Side-chain changes in a nanobody against an XRE-family regulator

The target was a transcriptional regulator with an XRE-family HTH domain, from Armatimonadia.

Target sequence: MPRGDTRLRTESGQLNQIAERLRARRRVLKLTQEQLCGRLADVTSSRWIAARKEIVHLEAGTRIVSDLELLALAQALDCPPNWLLTGEEATPKTSA

Starting nanobody, numbered sequentially like the target: EVQLLESGGGLVQPGGSLRLSCAASGFYFEYSNMSWVRQAPGKGPEWVSGILVIFGETYYADSVKGRFTISRDNSKNTLYLQMNSLRAEDTAVYYCARVYNPQRLSTIIYRGQGTLVTVSS

Here is the predicted structure of the unmutated complex.
Amino acid sequence: MPRGDTRLRTESGQLNQIAERLRARRRVLKLTQEQLCGRLADVTSSRWIAARKEIVHLEAGTRIVSDLELLALAQALDCPPNWLLTGEEATPKTSA
Amino acid sequence: EVQLLESGGGLVQPGGSLRLSCAASGFYFEYSNMSWVRQAPGKGPEWVSGILVIFGETYYADSVKGRFTISRDNSKNTLYLQMNSLRAEDTAVYYCARVYNPQRLSTIIYRGQGTLVTVSS
Repeated sequence: MPRGDTRLRTESGQLNQIAERLRARRRVLKLTQEQLCGRLADVTSSRWIAARKEIVHLEAGTRIVSDLELLALAQALDCPPNWLLTGEEATPKTSA
Repeated sequence: EVQLLESGGGLVQPGGSLRLSCAASGFYFEYSNMSWVRQAPGKGPEWVSGILVIFGETYYADSVKGRFTISRDNSKNTLYLQMNSLRAEDTAVYYCARVYNPQRLSTIIYRGQGTLVTVSS
């Protein structure tokens, strides 16, 4: 049996706290999950070639996000990592 | 408003050196991959160098490897290109760029107005 259930979880039981902001920001930028995977490959110089399924699980809060993955997601979504983590009310950079 | 302001270009003899600077504002510079791109007169743009935030890696086109060094100073929101052993074929307008992929032209998000480097006897 996996030991993932001993992991720290949000109040609602999620394995990450970025899920809702990740989805919302991706939709504001009008990116499909597949297109986000492409950006993740770009911003990591192909060190992270994510499957669309990984994005699905991240956005559902059923997958842990590492610090390196958080940095890559923030870059791909044109927002600061702290905004993804905490929802700090600072306005994300205006899209070009 | 995003601004990328290149400086440090000029006329230099072959074998000389220049240091280009790019002052960045209006975006989260410390979390952004950056590149230098150049465009010689009458030619298309050419990728020169890039810097990856994750892992701090730097990349160079074969034509400049060993002669050019990209660096950044996050405290000053500034990207640099140290150009040594300059050659006539390095003559171009040099652009600082915010990119997704620091090894590709096709992922440029923003680019500055450029600074002219002329290498001539």

Nothing was measured experimentally; all structures and binding effects are computational predictions.

In the first round, Y31R/F55V sharply lowered predicted binding, so the starting design remained the current lead. In CDR1, the arginine kept the tyrosine's packing on target P81 and added a backbone hydrogen bond to target Q75. In CDR2, F55 had lain against target R47 and L68, but the smaller valine reached only R47. The nanobody also shifted, and its Y100 lost hold of target D78. Either swap could have been responsible.

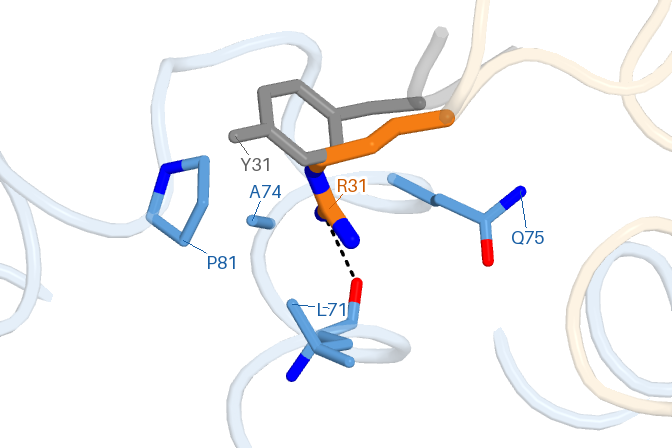
Y31R near target L71, Q75 and P81, with the old side chain gray, the new one orange and target residues blue. Throughout, dashed lines are the polar contacts of just the one model drawn; some don't hold up in repeat predictions, and the text doesn't count them.

The binder was next changed by Y110R, with no net effect on predicted binding. Neither side chain at this CDR3 position made a lasting contact with the target, which probably explains why the added charge mattered so little. The swap was not kept.

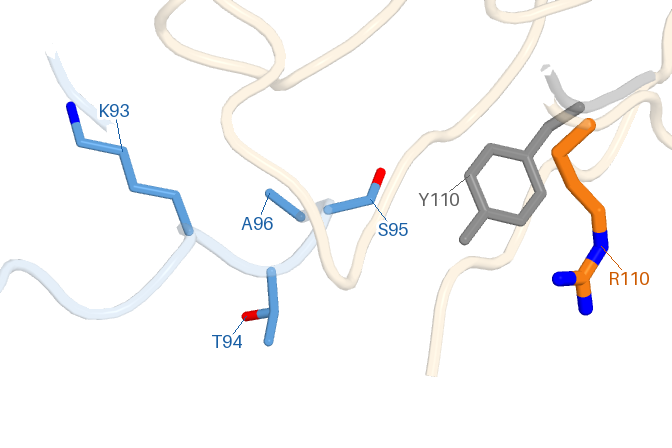
Y110R with target K93, T94, S95 and A96.

In the model, Y28I/R98N/N101T left the binder much worse at binding, and it was dropped. I28 still rested on target P80, and T101 kept the hydrogen bond to target D42, though not the packing. N98, shorter than arginine and uncharged, gave up the salt bridge to target D78. Binder Q103 picked up target S45, but binder N33, L52 and Y100 all lost contacts. The broken salt bridge is a plausible cause, although R98N was never tried alone.

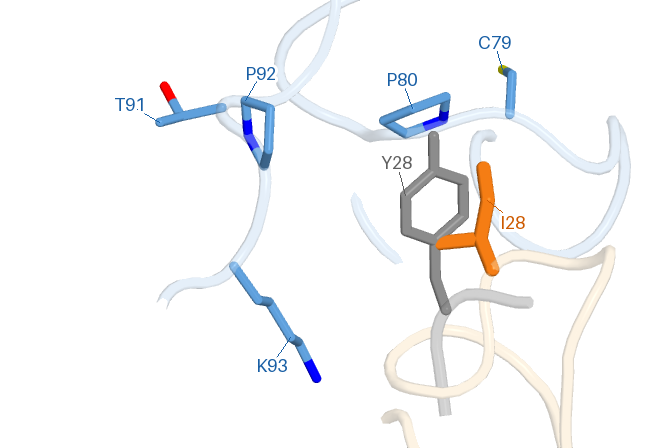
Y28I beside target P80, T91 and P92.

I54R lowered predicted binding and was also discarded. This CDR2 isoleucine had packed against A72 on a target helix. Arginine reached target L71 and hydrogen-bonded to target Q75 instead, while binder L52 came off target T44. The new bond apparently did not pay for putting a long, charged side chain on a largely nonpolar patch.

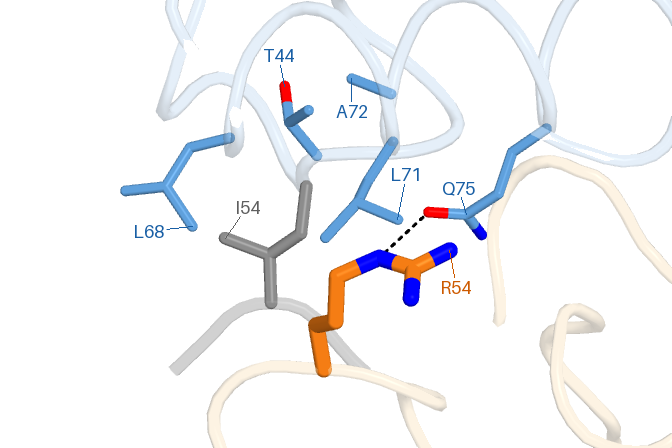
I54R among target T44, L71, A72 and Q75.

The next round brought Y28F/S32Y/I54Q, and what followed was a predicted gain in binding. In CDR1, Y28 had packed only on target P80, whereas phenylalanine also lay against A90, T91 and P92, a loop surface whose prolines suit a nonpolar ring. S32 had had no stable partner, but tyrosine was long enough to lean on target Q75, which also gained a backbone hydrogen bond from binder N33. Q54 traded packing on target A72 for a hydrogen bond to the backbone of target L68. The credit could not be divided among the three swaps, and all entered the current lead.

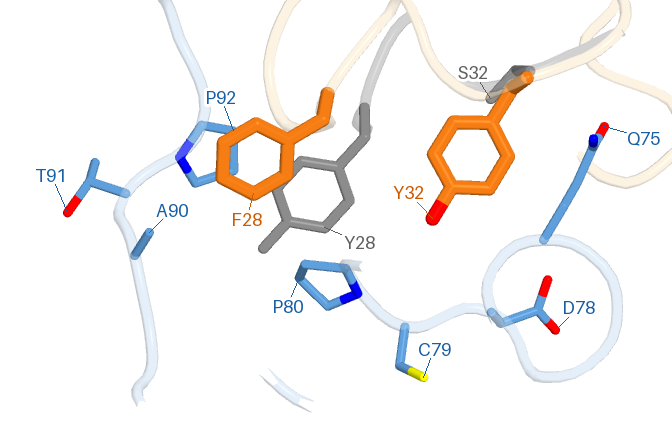
Y28F and S32Y with target Q75, D78, P80 and A90 to P92.

On that background, F27L/Y31R greatly reduced predicted binding and was rejected. Binder F27 had only grazed target P92 and K93, while Y31 had packed on target L71 and P81 and made a backbone hydrogen bond to Q75. The variant could not be placed reliably, so its contacts are unknown. Y31R had now appeared in two large losses, which suggests that the ring mattered, though each time another swap came with it.

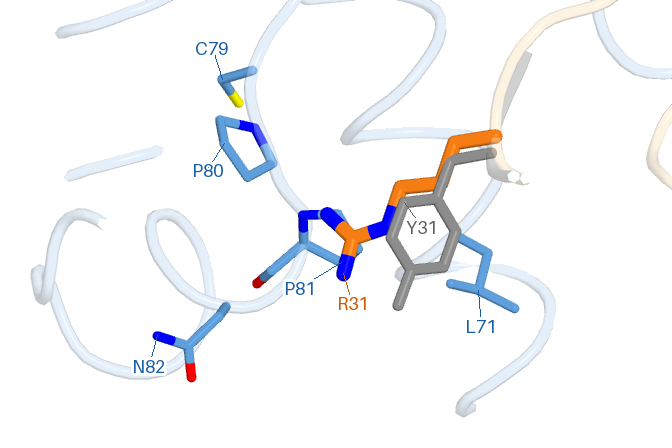
Y31R laid onto the earlier design's pose, near target L71, P80 and P81.

Modelled binding was also far poorer with F28S/Q54T/F55Q, and the current lead stood. No dependable binding position emerged. The swaps removed the ring lying on the target's P80 and A90 to P92, removed another lying on its T44 and R47, and shortened the residue that reached its L68 backbone. Losing so much aromatic surface at once may have been the trouble.

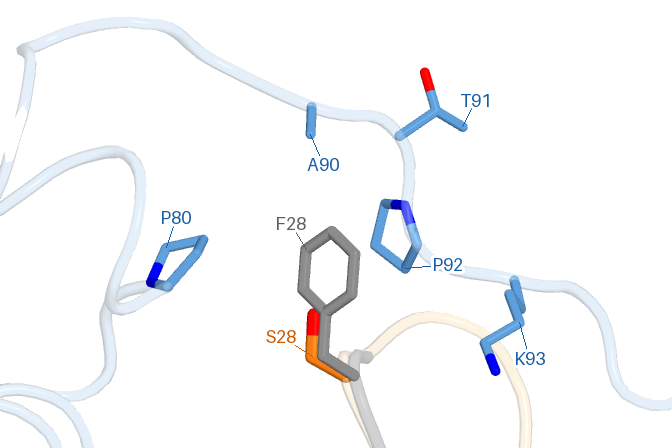
F28S superimposed on the earlier design's pose, with target P80, A90, T91 and P92.

G26Y/Y32D cut predicted binding steeply and was set aside, its placement again uncertain. Binder G26 had just brushed target P92, and Y32 had packed on target Q75. Aspartate would remove that ring and put a negative charge near target D78, while replacing glycine might strain CDR1. Both explanations remain inferences.

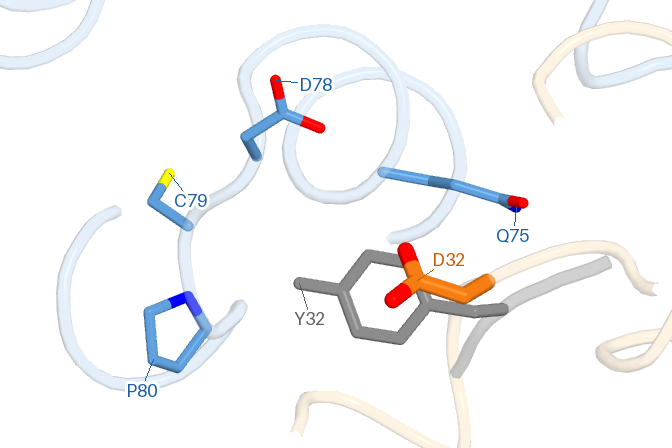
Y32D laid onto the earlier design's pose, near target Q75 and D78.

The single swap Y100L enhanced predicted binding and joined the current lead. The CDR3 tyrosine had packed on target R39, V43 and D78 and hydrogen-bonded to R39 and D78. Leucine kept only the packing on R39 and V43, but binder Y32 now formed a hydrogen bond to target D78. Position 100 seems to have needed mainly a hydrophobic side chain against the helix, and a smaller one may have made room for Y32 to engage the aspartate.

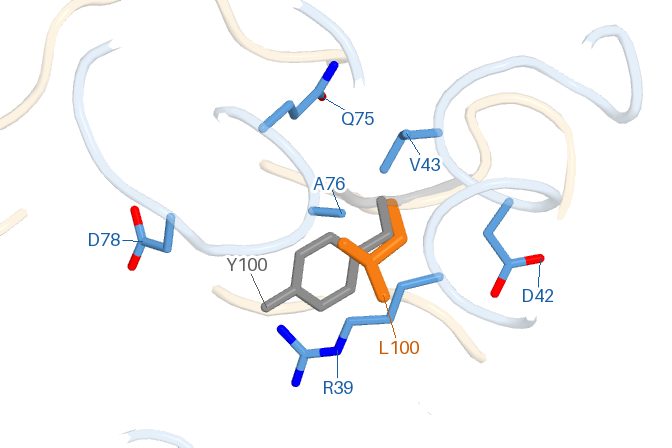
Y100L with target R39, V43 and D78.

In the model, G26M left the binder no better or worse at binding. Where glycine had skimmed target P92, methionine packed on target T94, as did neighboring binder S25. These contacts lay on a loop near the end of the target chain, perhaps too mobile to reward extra packing. Glycine stayed.

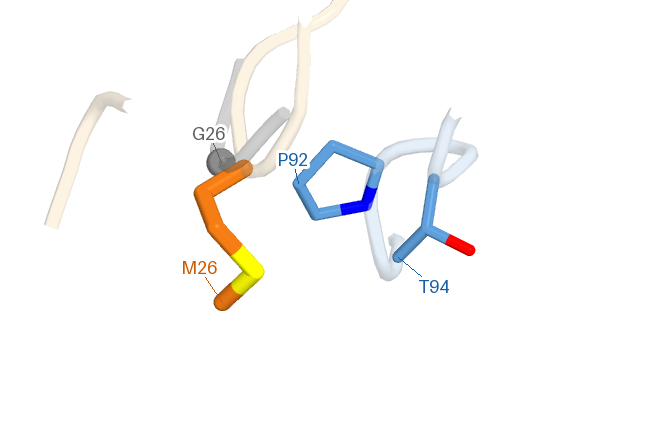
G26M near target P92 and T94.

Y110H lowered predicted binding and was not adopted. The tyrosine had made only glancing contact with target D78, and histidine made nothing persistent. The contacts do not really explain the loss, particularly as arginine had been tolerated here in the starting design.

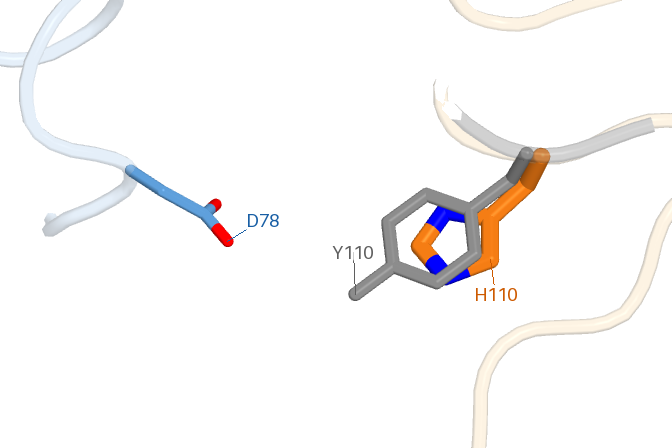
Y110H and target D78.

Changing the binder by L100M had no net effect on computed binding. Methionine packed on target R39 and V43 just as leucine had, consistent with a site that accepts a medium-sized hydrophobic side chain of either shape. The current lead kept leucine.

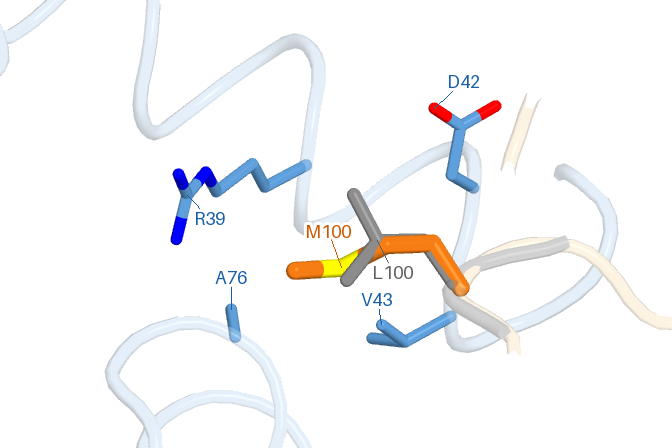
L100M beside target R39, D42, V43 and A76.

With Y59A, the modelled nanobody appeared to bind about as well as before. This CDR2 tyrosine had been only marginally in touch with target S45, and alanine had no steady partner. Binder S25 also lost its packing on target S95. Neither contact seems to have contributed much in this design, and the swap was not carried forward.

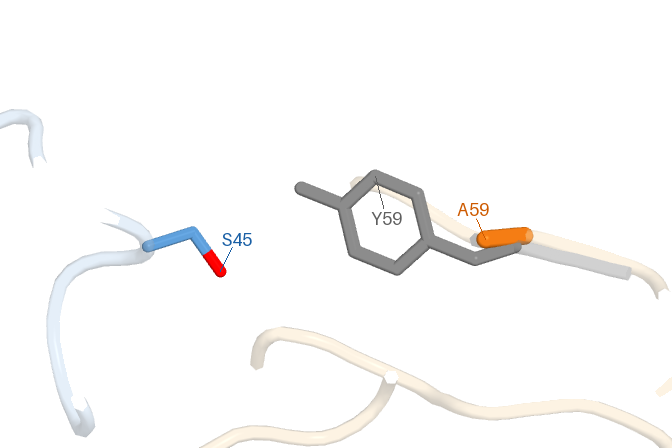
Y59A and target S45.

Y32S/N101L weakened predicted binding severely and was abandoned. Binder Y32 had packed on target Q75 and D78 and hydrogen-bonded to D78, while N101 had both packed on and hydrogen-bonded to target D42. Serine is probably too short to do the tyrosine's job, and a leucine side chain cannot form hydrogen bonds. The variant gave no trustworthy complex, however, and the two effects could not be separated.

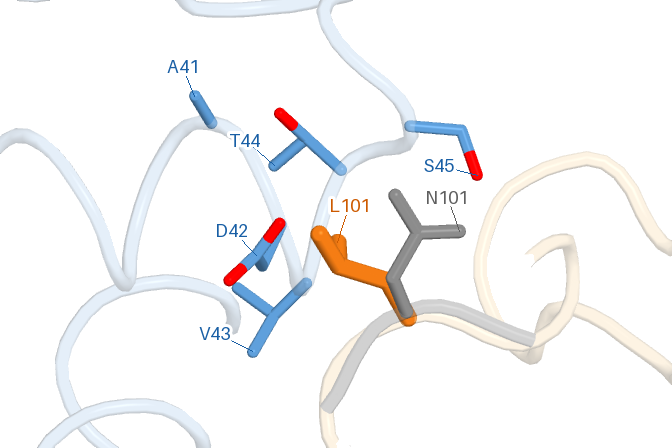
N101L superimposed on the earlier design's pose, with target D42, V43 and S45.

Next came N33H, and predicted binding was badly impaired. This CDR1 asparagine had bridged two target helices, hydrogen-bonding to the backbone of V43 and, through both its own backbone and its side chain, to Q75. Histidine kept only the V43 bond. Binder Y31 lost target L71, Y32 lost its bond to target D78, and S25 left target S95; a new bond from binder Y110 to D78 did not compensate. The bulkier ring probably unsettled the seating of the whole loop.

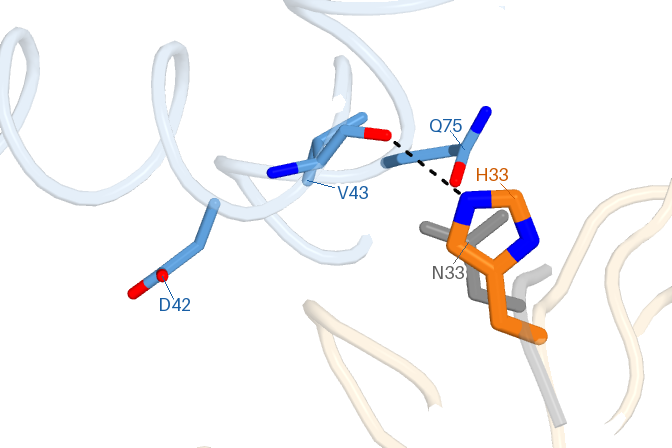
N33H with target D42, V43 and Q75.

In the model, Y31H/F55K left the binder far less able to bind, so the current lead was again unchanged. Binder Y31 had covered target L71 and P81, and F55 had rested on target R47. Histidine offers less nonpolar surface, and lysine would bring a positive charge up to an arginine. Either could have hurt, but the variant's position was too uncertain to say.

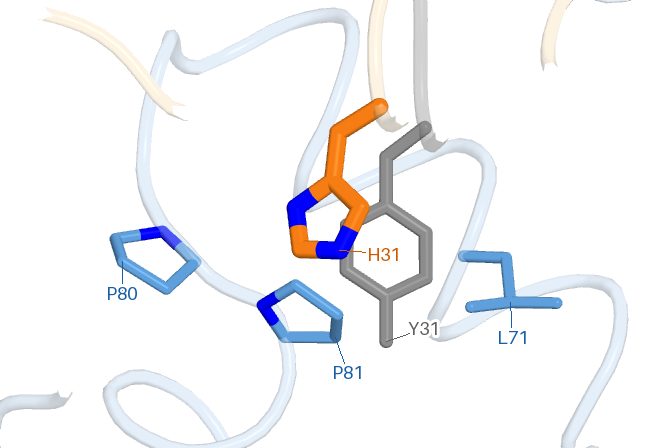
Y31H near target L71, P80 and P81.

L52N/I109Q raised predicted binding, and both swaps passed into the current lead. In CDR2, leucine had packed on target T44 and S45. Asparagine instead hydrogen-bonded to target S45 and the backbone of V43, and binder Y59 gained a bond to S45 too, although binder N33 gave up its side-chain bond to target Q75. In CDR3, Q109 just brushed target R39, where isoleucine had made no stable contact. A small amide looks well suited to this polar end of a target helix, but L52N was not tested separately.

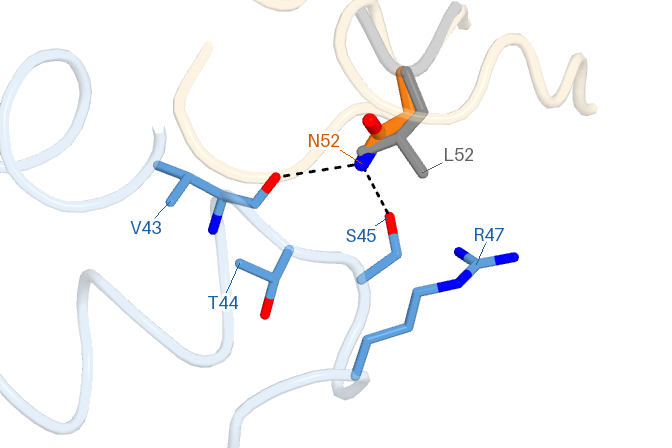
L52N with target V43, T44, S45 and R47.

The binder was then changed by Q54I/F55L, with no net effect on predicted binding. Isoleucine exchanged the bond to the target's L68 backbone for packing on its V43, L71 and A72. Leucine at 55 held target R47 but not T44. Elsewhere, binder N33 gained packing on target Q75, and N101 lost its bond to target D42. Gains and losses seem to have balanced, and the pair was not kept.

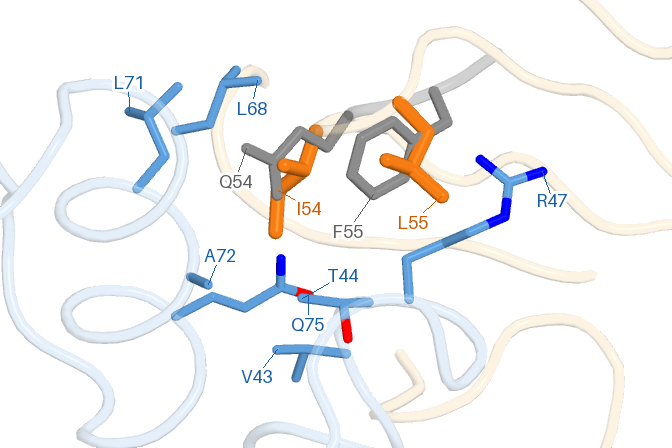
Q54I and F55L among target V43, T44, R47, L68, L71 and A72.

G26D/N33T/V99Y left the modelled binder much worse at binding and was rejected, with no reliable arrangement on the target. Binder G26 had been at the fringe of target P92 and K93, and V99 at the fringe of target Q75, whereas N33 had hydrogen-bonded to Q75 and the V43 backbone. Disturbing N33 would fit the histidine result, but crowding by the tyrosine or the aspartate's charge could also have contributed.

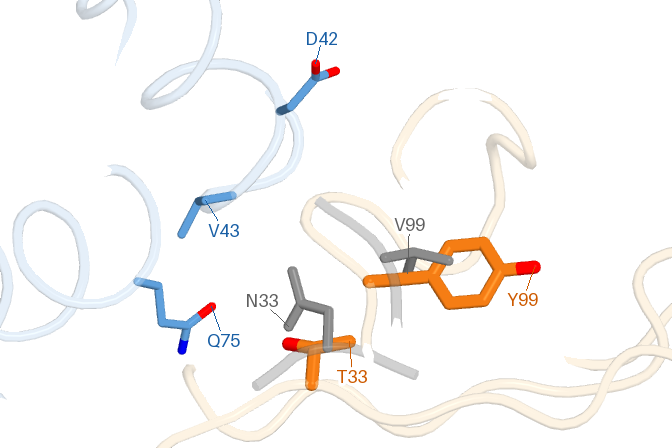
N33T and V99Y with target D42, V43 and Q75.

The best design overall therefore carried Y28F/S32Y/L52N/I54Q/Y100L/I109Q. It was predicted to bind far better than the starting nanobody, through a confidently modelled interface.

Final sequence: EVQLLESGGGLVQPGGSLRLSCAASGFFFEYYNMSWVRQAPGKGPEWVSGINVQFGETYYADSVKGRFTISRDNSKNTLYLQMNSLRAEDTAVYYCARVLNPQRLSTIQYRGQGTLVTVSS

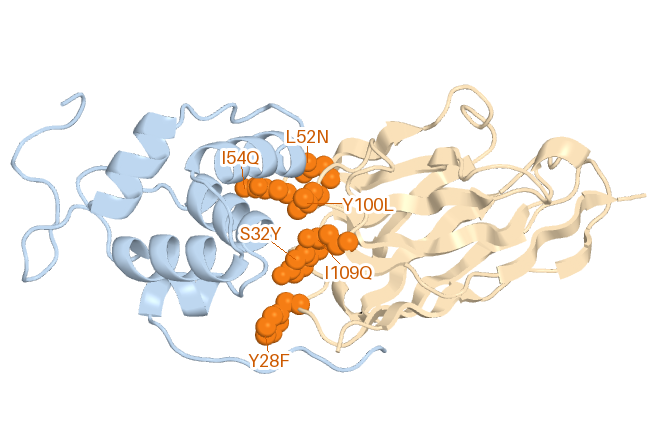
The whole final complex, with the target pale blue, the binder pale orange and side chains that differ from the start as orange spheres.

Against this target, the predictions favor an aromatic CDR1, with F28 on the target's P80 and A90 to P92, Y31 on its L71 and P81, and Y32 on its Q75 and D78. Beside these they favor asparagine at 33, linking target V43 and Q75. In CDR2, the favored design offers hydrogen bonds to target S45 from N52 and Y59, and meets target R47 with a nonpolar residue at 55 and a salt bridge from E57. Position 54 can be glutamine or, at least alongside L55, isoleucine. In CDR3, the predictions prefer leucine or methionine at 100 against target R39 and V43, flanked by partners for the target's acids: R98 for D78, and N101 and R104 for D42. Binder E57 and R104 were never varied, so their roles rest on the modelled contacts alone.

The clearest things to avoid, each predicted to hurt on its own, are histidine at 33 or 110 and arginine at 54. Combined swaps also argue, less directly, against small or charged replacements for the CDR1 rings, polar residues at 55, and giving up R98 or N101. Extra packing on the target's tail from position 26 brought no predicted benefit, so a good fit around target V43, Q75 and D78 appears to matter more than simply adding contacts.